Substitutions in a minibinder against aegerolysin Aa-Pri1

A methionine on a beta strand, with acidic residues and a lysine nearby, marked the binding site on aegerolysin Aa-Pri1 from the mushroom Cyclocybe aegerita. All structures and binding effects described here came from computation rather than measurement.

Target sequence: AYAQWVIIILHNVGSSPFKIANLGLSWGKLYADGNKDKEVYPSDYNGKTVGPDEKIQINSCGRENASSGTEGSFDIVDPNDGNKTIRHFYWECPWGSKRNTWTPSGSNTKWMVEWSGQNLDSGALGTITVDVLRKGN

Starting binder, 92 residues: SDEAKLQFLIAQDDKMNNDELVAAFEEQLAKLIAMGEGVEDNAAELREVFDIVKASDSPQKQSNLKFLLKAVRRVMREERRRRQQGGGHQQQ

Initially, the binder's fourth helix lay across that methionine, M112, and the target's V13, E114, D131 and L133, while its third helix met target K135 and G136. Each round altered the incumbent, meaning the best design so far. Substituted positions below belong to the binder, and the residues they touched belong to the target.

1. The first substitutions were I to E at position 52, which rested against G136, and F to L at position 67, which covered V13, M112, V113, E114, D131 and L133. With both in place, predicted binding was stronger, and this design became the incumbent. L67 gave up V13 and V113, and E52 only grazed G136, but binder Q60 gained contacts with V13 and D53, and binder N64 reached L133. The smaller leucine may have let its neighbours settle closer, though neither substitution was tested alone.

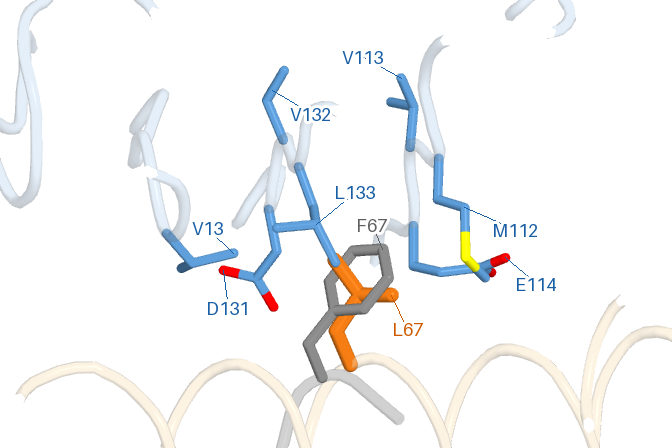
F to L at position 67, with the old side chain gray, the new one orange and target residues including M112, E114 and L133 blue. Each close-up shows one of several predicted models, with close polar atoms joined by dashes; the text follows the consensus of the predictions, so the two can differ.

2. Helix 4 received K to Y at position 70 and R to K at position 74. K70 had touched E114, hydrogen-bonded to S116 and formed a salt bridge with D131, while R74 had paired with E114. The predicted binding verdict: greatly worsened. The binder adopted a different pose, with Y70 hydrogen-bonded to D131 and K74 paired with that same acid. Disrupting the original charge pairs probably removed an anchor.

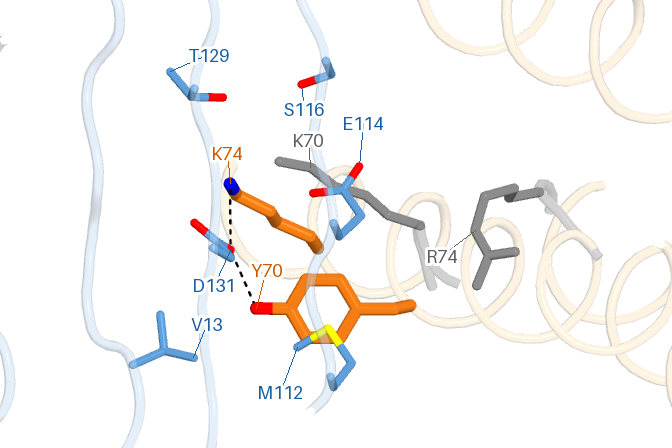
K to Y at position 70 and R to K at position 74, near target E114, S116 and D131.

3. Next came V to I at position 22, without lasting target contact, and E to W at position 45, a salt-bridge partner of K135. After these substitutions, the binder was predicted to bind more loosely. W45 lay against W111 and M112, and binder E48 took over the K135 pairing, but binder L67 lost L133. The bulky ring may have disturbed the neighbouring fit.

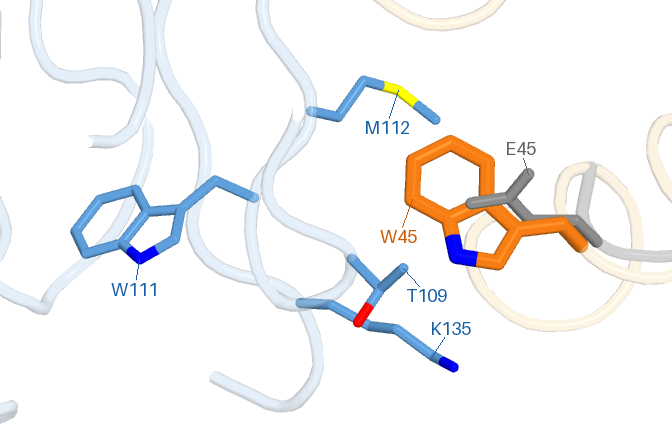
E to W at position 45, near target W111, M112 and K135.

4. This round combined N to Q at position 64, which touched L133, with M to Q at position 76, which had no stable contact. With the pair in place, modelled binding was stronger, and both were kept. Q64 retained L133, leaned on V13 and hydrogen-bonded to its backbone. Glutamine's extra methylene plausibly supplied the reach, although an indirect effect of Q76 could not be excluded.

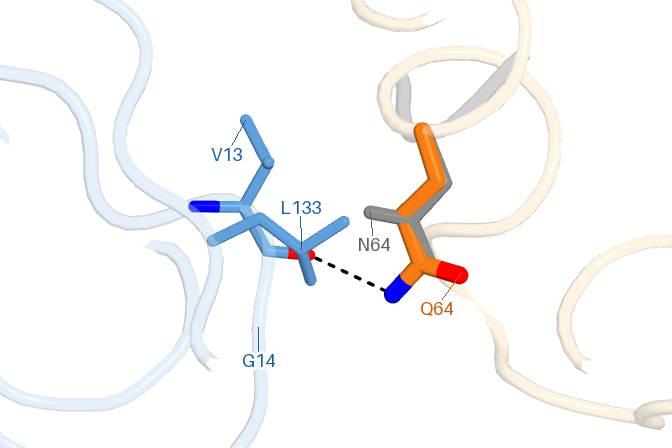
N to Q at position 64, near target V13, G14 and L133.

5. The substitutions were E to T at position 52, by now hydrogen-bonded to the G136 backbone, and A to H at position 71, which touched E114. The computed verdict: slightly worsened. H71 reached M112 and hydrogen-bonded to E114, but T52 lost its contact and binder V49 left M112. Those losses perhaps outweighed the gains.

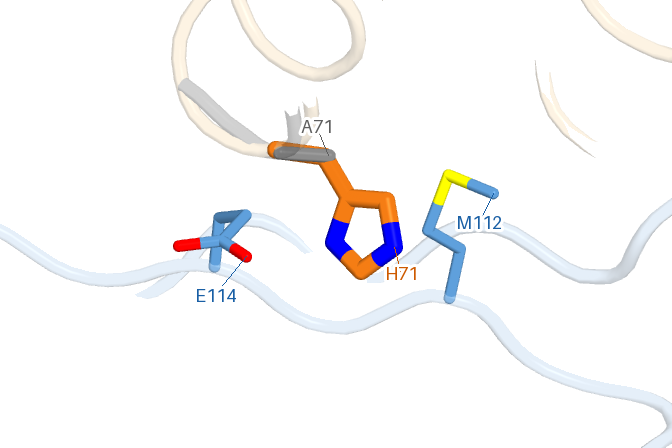
A to H at position 71, near target M112 and E114.

6. Three residues lacking steady target contact changed: L to Q at position 6, V to I at position 22 and D to E at position 51. Afterwards, the binder was expected to bind slightly tighter, and all three were carried forward. Only Q6, in helix 1, engaged the target, touching S116 and hydrogen-bonding to the W115 backbone. An amide suits exposed backbone groups, but its share of the gain was not isolated.

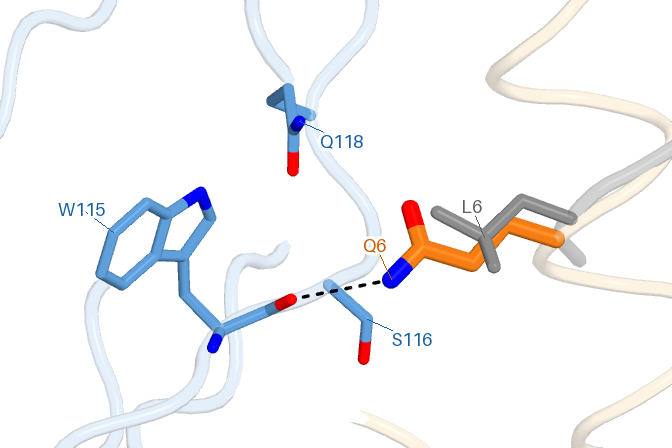
L to Q at position 6, near target W115, S116 and Q118.

7. Q to H at position 60 accompanied A to M at position 71, beside E114. From its loop, Q60 had hydrogen-bonded to the backbones of V13, G14 and D53. With these substitutions, predicted binding was weaker than the incumbent's. H60 still touched V13 and D53 but made none of those bonds, while M71 reached M112 as binder L67 and L68 lost it. The rigid ring probably could not reproduce the amide's bonding, and methionine may have crowded the leucines.

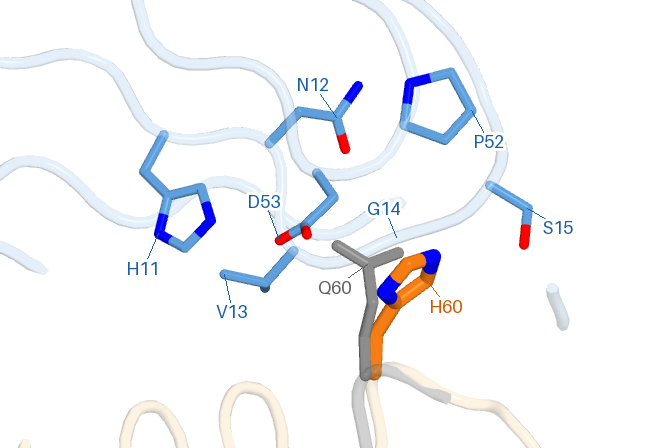
Q to H at position 60, near target V13, G14 and D53.

8. Q to M at position 6 replaced the partner of W115 and S116, and E to D at position 51 changed a residue without lasting contact. The modelled verdict: steady, leaving the incumbent in place. M6 lost the backbone bond and merely brushed Q118, suggesting that this bond contributed little.

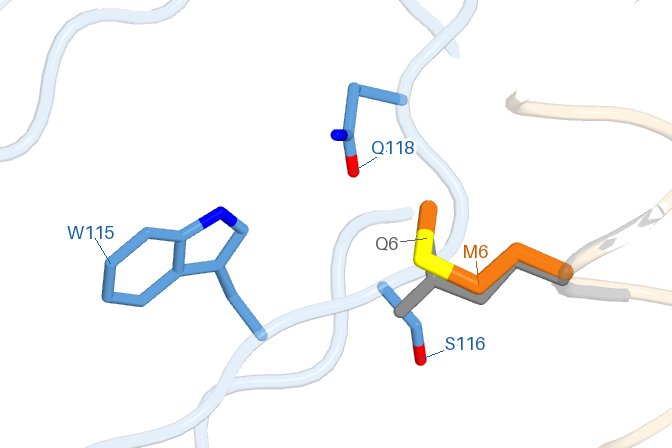
Q to M at position 6, near target W115, S116 and Q118.

9. This round paired E to M at position 3, which touched Q118 and L120, with Q to H at position 64, which engaged V13 and L133. After both, the binder was predicted to bind far more loosely. M3 kept only Q118, whereas H64 preserved its predecessor's contacts and added N137. Elsewhere, binder Q6, Q7 and E52 lost their bonds to the target backbone. A shift across the interface may have been responsible, since the local contacts hardly explained so large a drop.

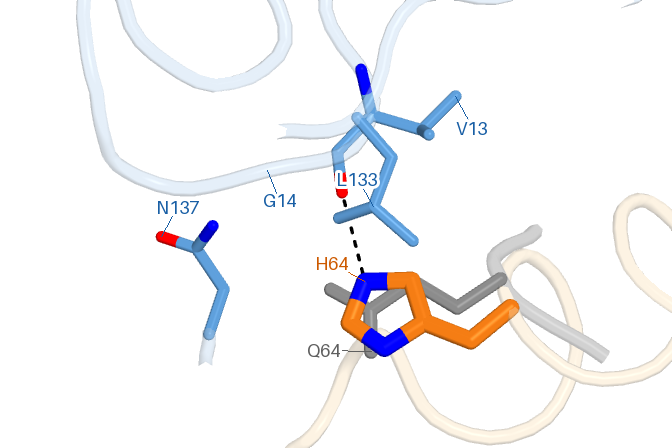
Q to H at position 64, near target V13, L133 and N137.

10. E to R at position 45 replaced the partner of K135, and Q to S at position 64 shortened the side chain against V13 and L133. With these in place, computed binding was slightly weaker. R45 made no stable contact, and S64 kept the V13 backbone bond but no longer nestled against that valine. Reduced packing, or a positive charge near the target's lysine, could have accounted for the cost.

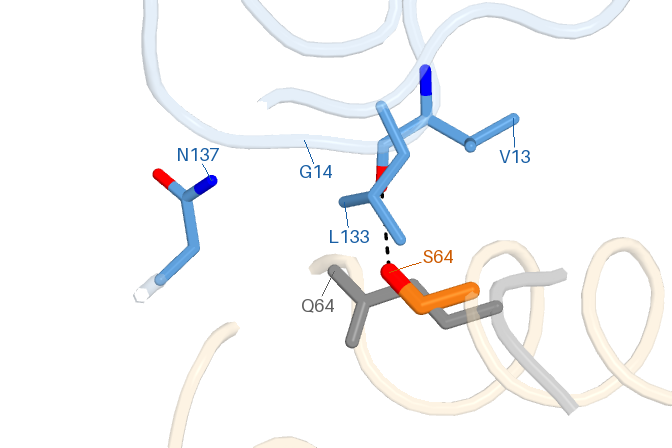
Q to S at position 64, near target V13 and L133.

11. The substitutions were Q to M at position 6, E to Y at position 45 and E to D at position 78. Q6 had engaged W115 and S116, E45 had paired with K135, and E78 had no regular partner. The predicted verdict: steady, so none was kept. M6 lost contact, while Y45 lay against M112 and K135 and hydrogen-bonded to the T109 backbone. These contacts, with a new salt bridge from binder E48 to K135, may have offset the losses.

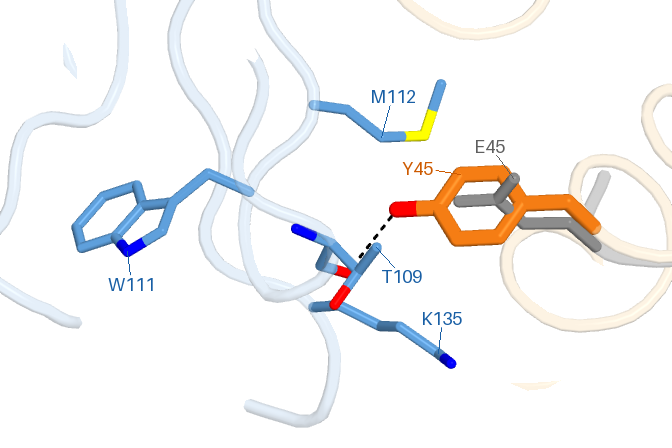
E to Y at position 45, near target T109, M112 and K135.

12. Q to I at position 6 and E to I at position 52 replaced residues bonded to the W115 and G136 backbones, respectively. Afterwards, the binder was expected to bind as before, and the incumbent stayed. I6 made no lasting contact, and I52 rested on G136. Nonpolar contact apparently sufficed there, hinting that L67 had mattered more than E52 in round 1.

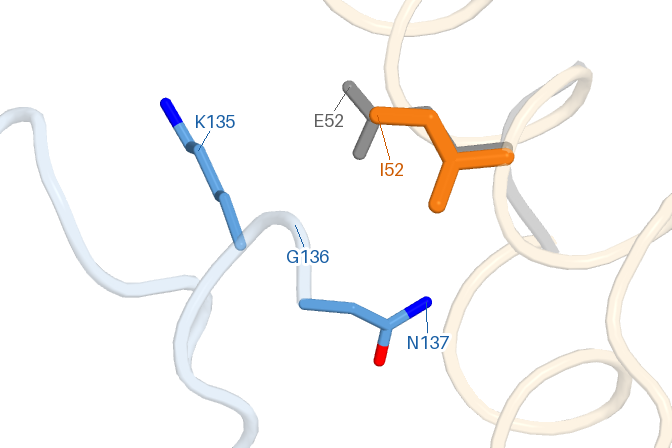
E to I at position 52, near target K135, G136 and N137.

13. Next were V to D at position 49, which touched M112 and K135, and R to K at position 74, which touched W115 and paired with E114. With both in place, predicted binding roughly matched the incumbent's, and neither was adopted. D49 added a salt bridge to K135, perhaps offsetting the cost of shielding a charge from water. K74 preserved arginine's contacts, pointing to the tyrosine at position 70 as the likelier cause of round 2's drop.

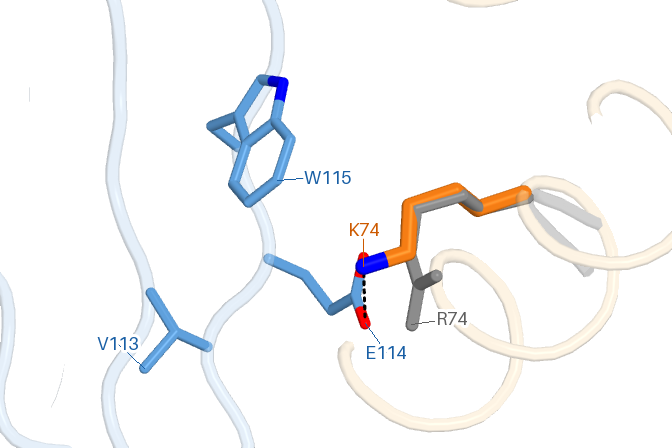
R to K at position 74, near target E114 and W115.

14. I to V at position 10, which skimmed S116, came with E to K at position 52, bonded to the G136 backbone. The computed verdict: steady, with no change of incumbent. V10 remained marginal, K52 scarcely met G136, and binder E45 lost its salt bridge to K135. Tolerance of a reversed charge suggested that position 52 was peripheral.

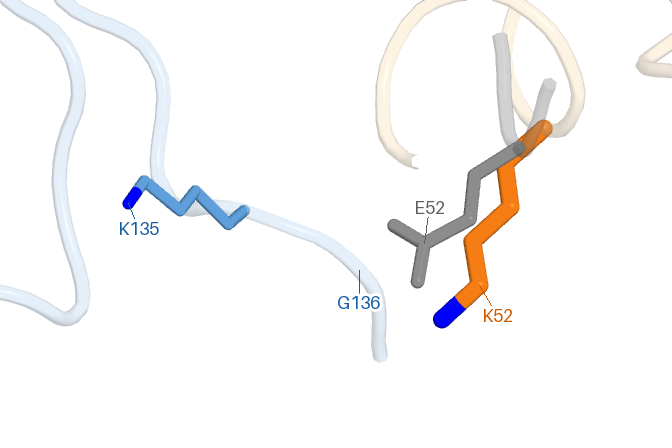
E to K at position 52, near target K135 and G136.

15. Q to M at position 6, beside W115 and S116, joined Q to K at position 60, bonded to the V13, G14 and D53 backbones. After these substitutions, the binder was predicted to bind slightly more loosely. M6 lost contact, and K60 traded its backbone bonds for contact with G14 and P52 and a salt bridge with D53. Because M6 had been tolerated earlier, that trade was the likelier cause.

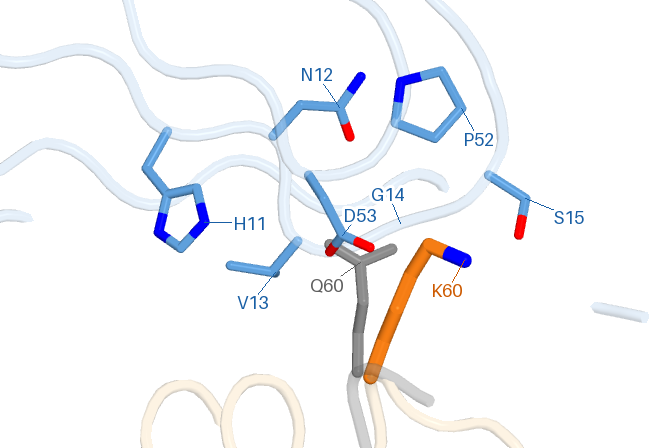
Q to K at position 60, near target G14, P52 and D53.

16. Q to H at position 7, hydrogen-bonded to the G117 backbone, was combined with A to R at position 71, against E114. With both in place, modelled binding was about the same, and the incumbent stood. H7 touched G117 without the bond, while R71 reached M112 and paired with E114. Binder R74 lost its packing against E114 and sat near target R87, so repulsion may have helped cancel any gain.

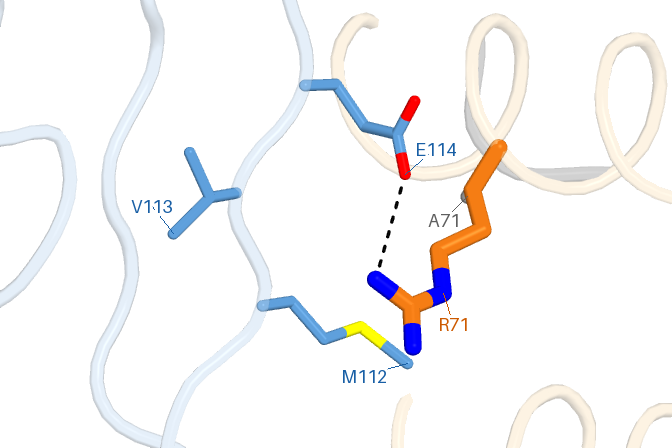
A to R at position 71, near target M112 and E114.

The best design overall emerged in round 6 and was predicted to bind far better than the start. It carried Q6, I22, E51, E52, Q64, L67 and Q76.

Final sequence: SDEAKQQFLIAQDDKMNNDELIAAFEEQLAKLIAMGEGVEDNAAELREVFEEVKASDSPQKQSQLKLLLKAVRRVQREERRRRQQGGGHQQQ

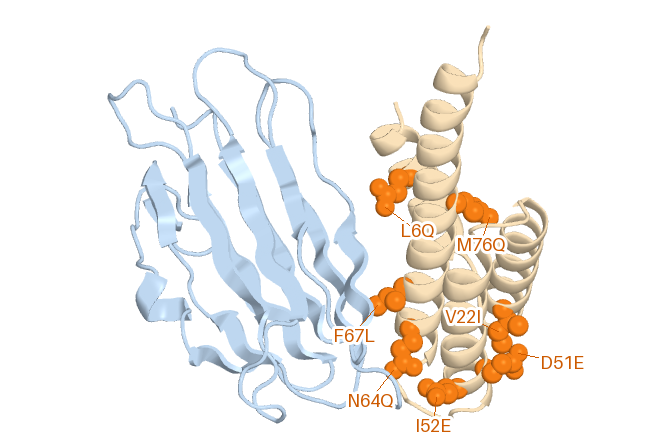
The final complex, with the target pale blue, the binder pale orange and side chains differing from the start as orange spheres.

The predictions favored an interface carried by the binder's fourth helix and the preceding loop. Leucines at positions 67 and 68 covered target M112, lysine at 70 paired with D131, and arginine or lysine at 74 paired with E114. Glutamines at 60 and 64 offered flexible amides to the target backbone around V13. Binder positions 6 and 52 accepted varied side chains, and nothing tried at 71 improved on alanine. Although every round combined substitutions, the predictions argued for avoiding tyrosine at 70, histidine at 64 together with methionine at 3, and, less strongly, histidine or lysine at 60 and tryptophan or arginine at 45.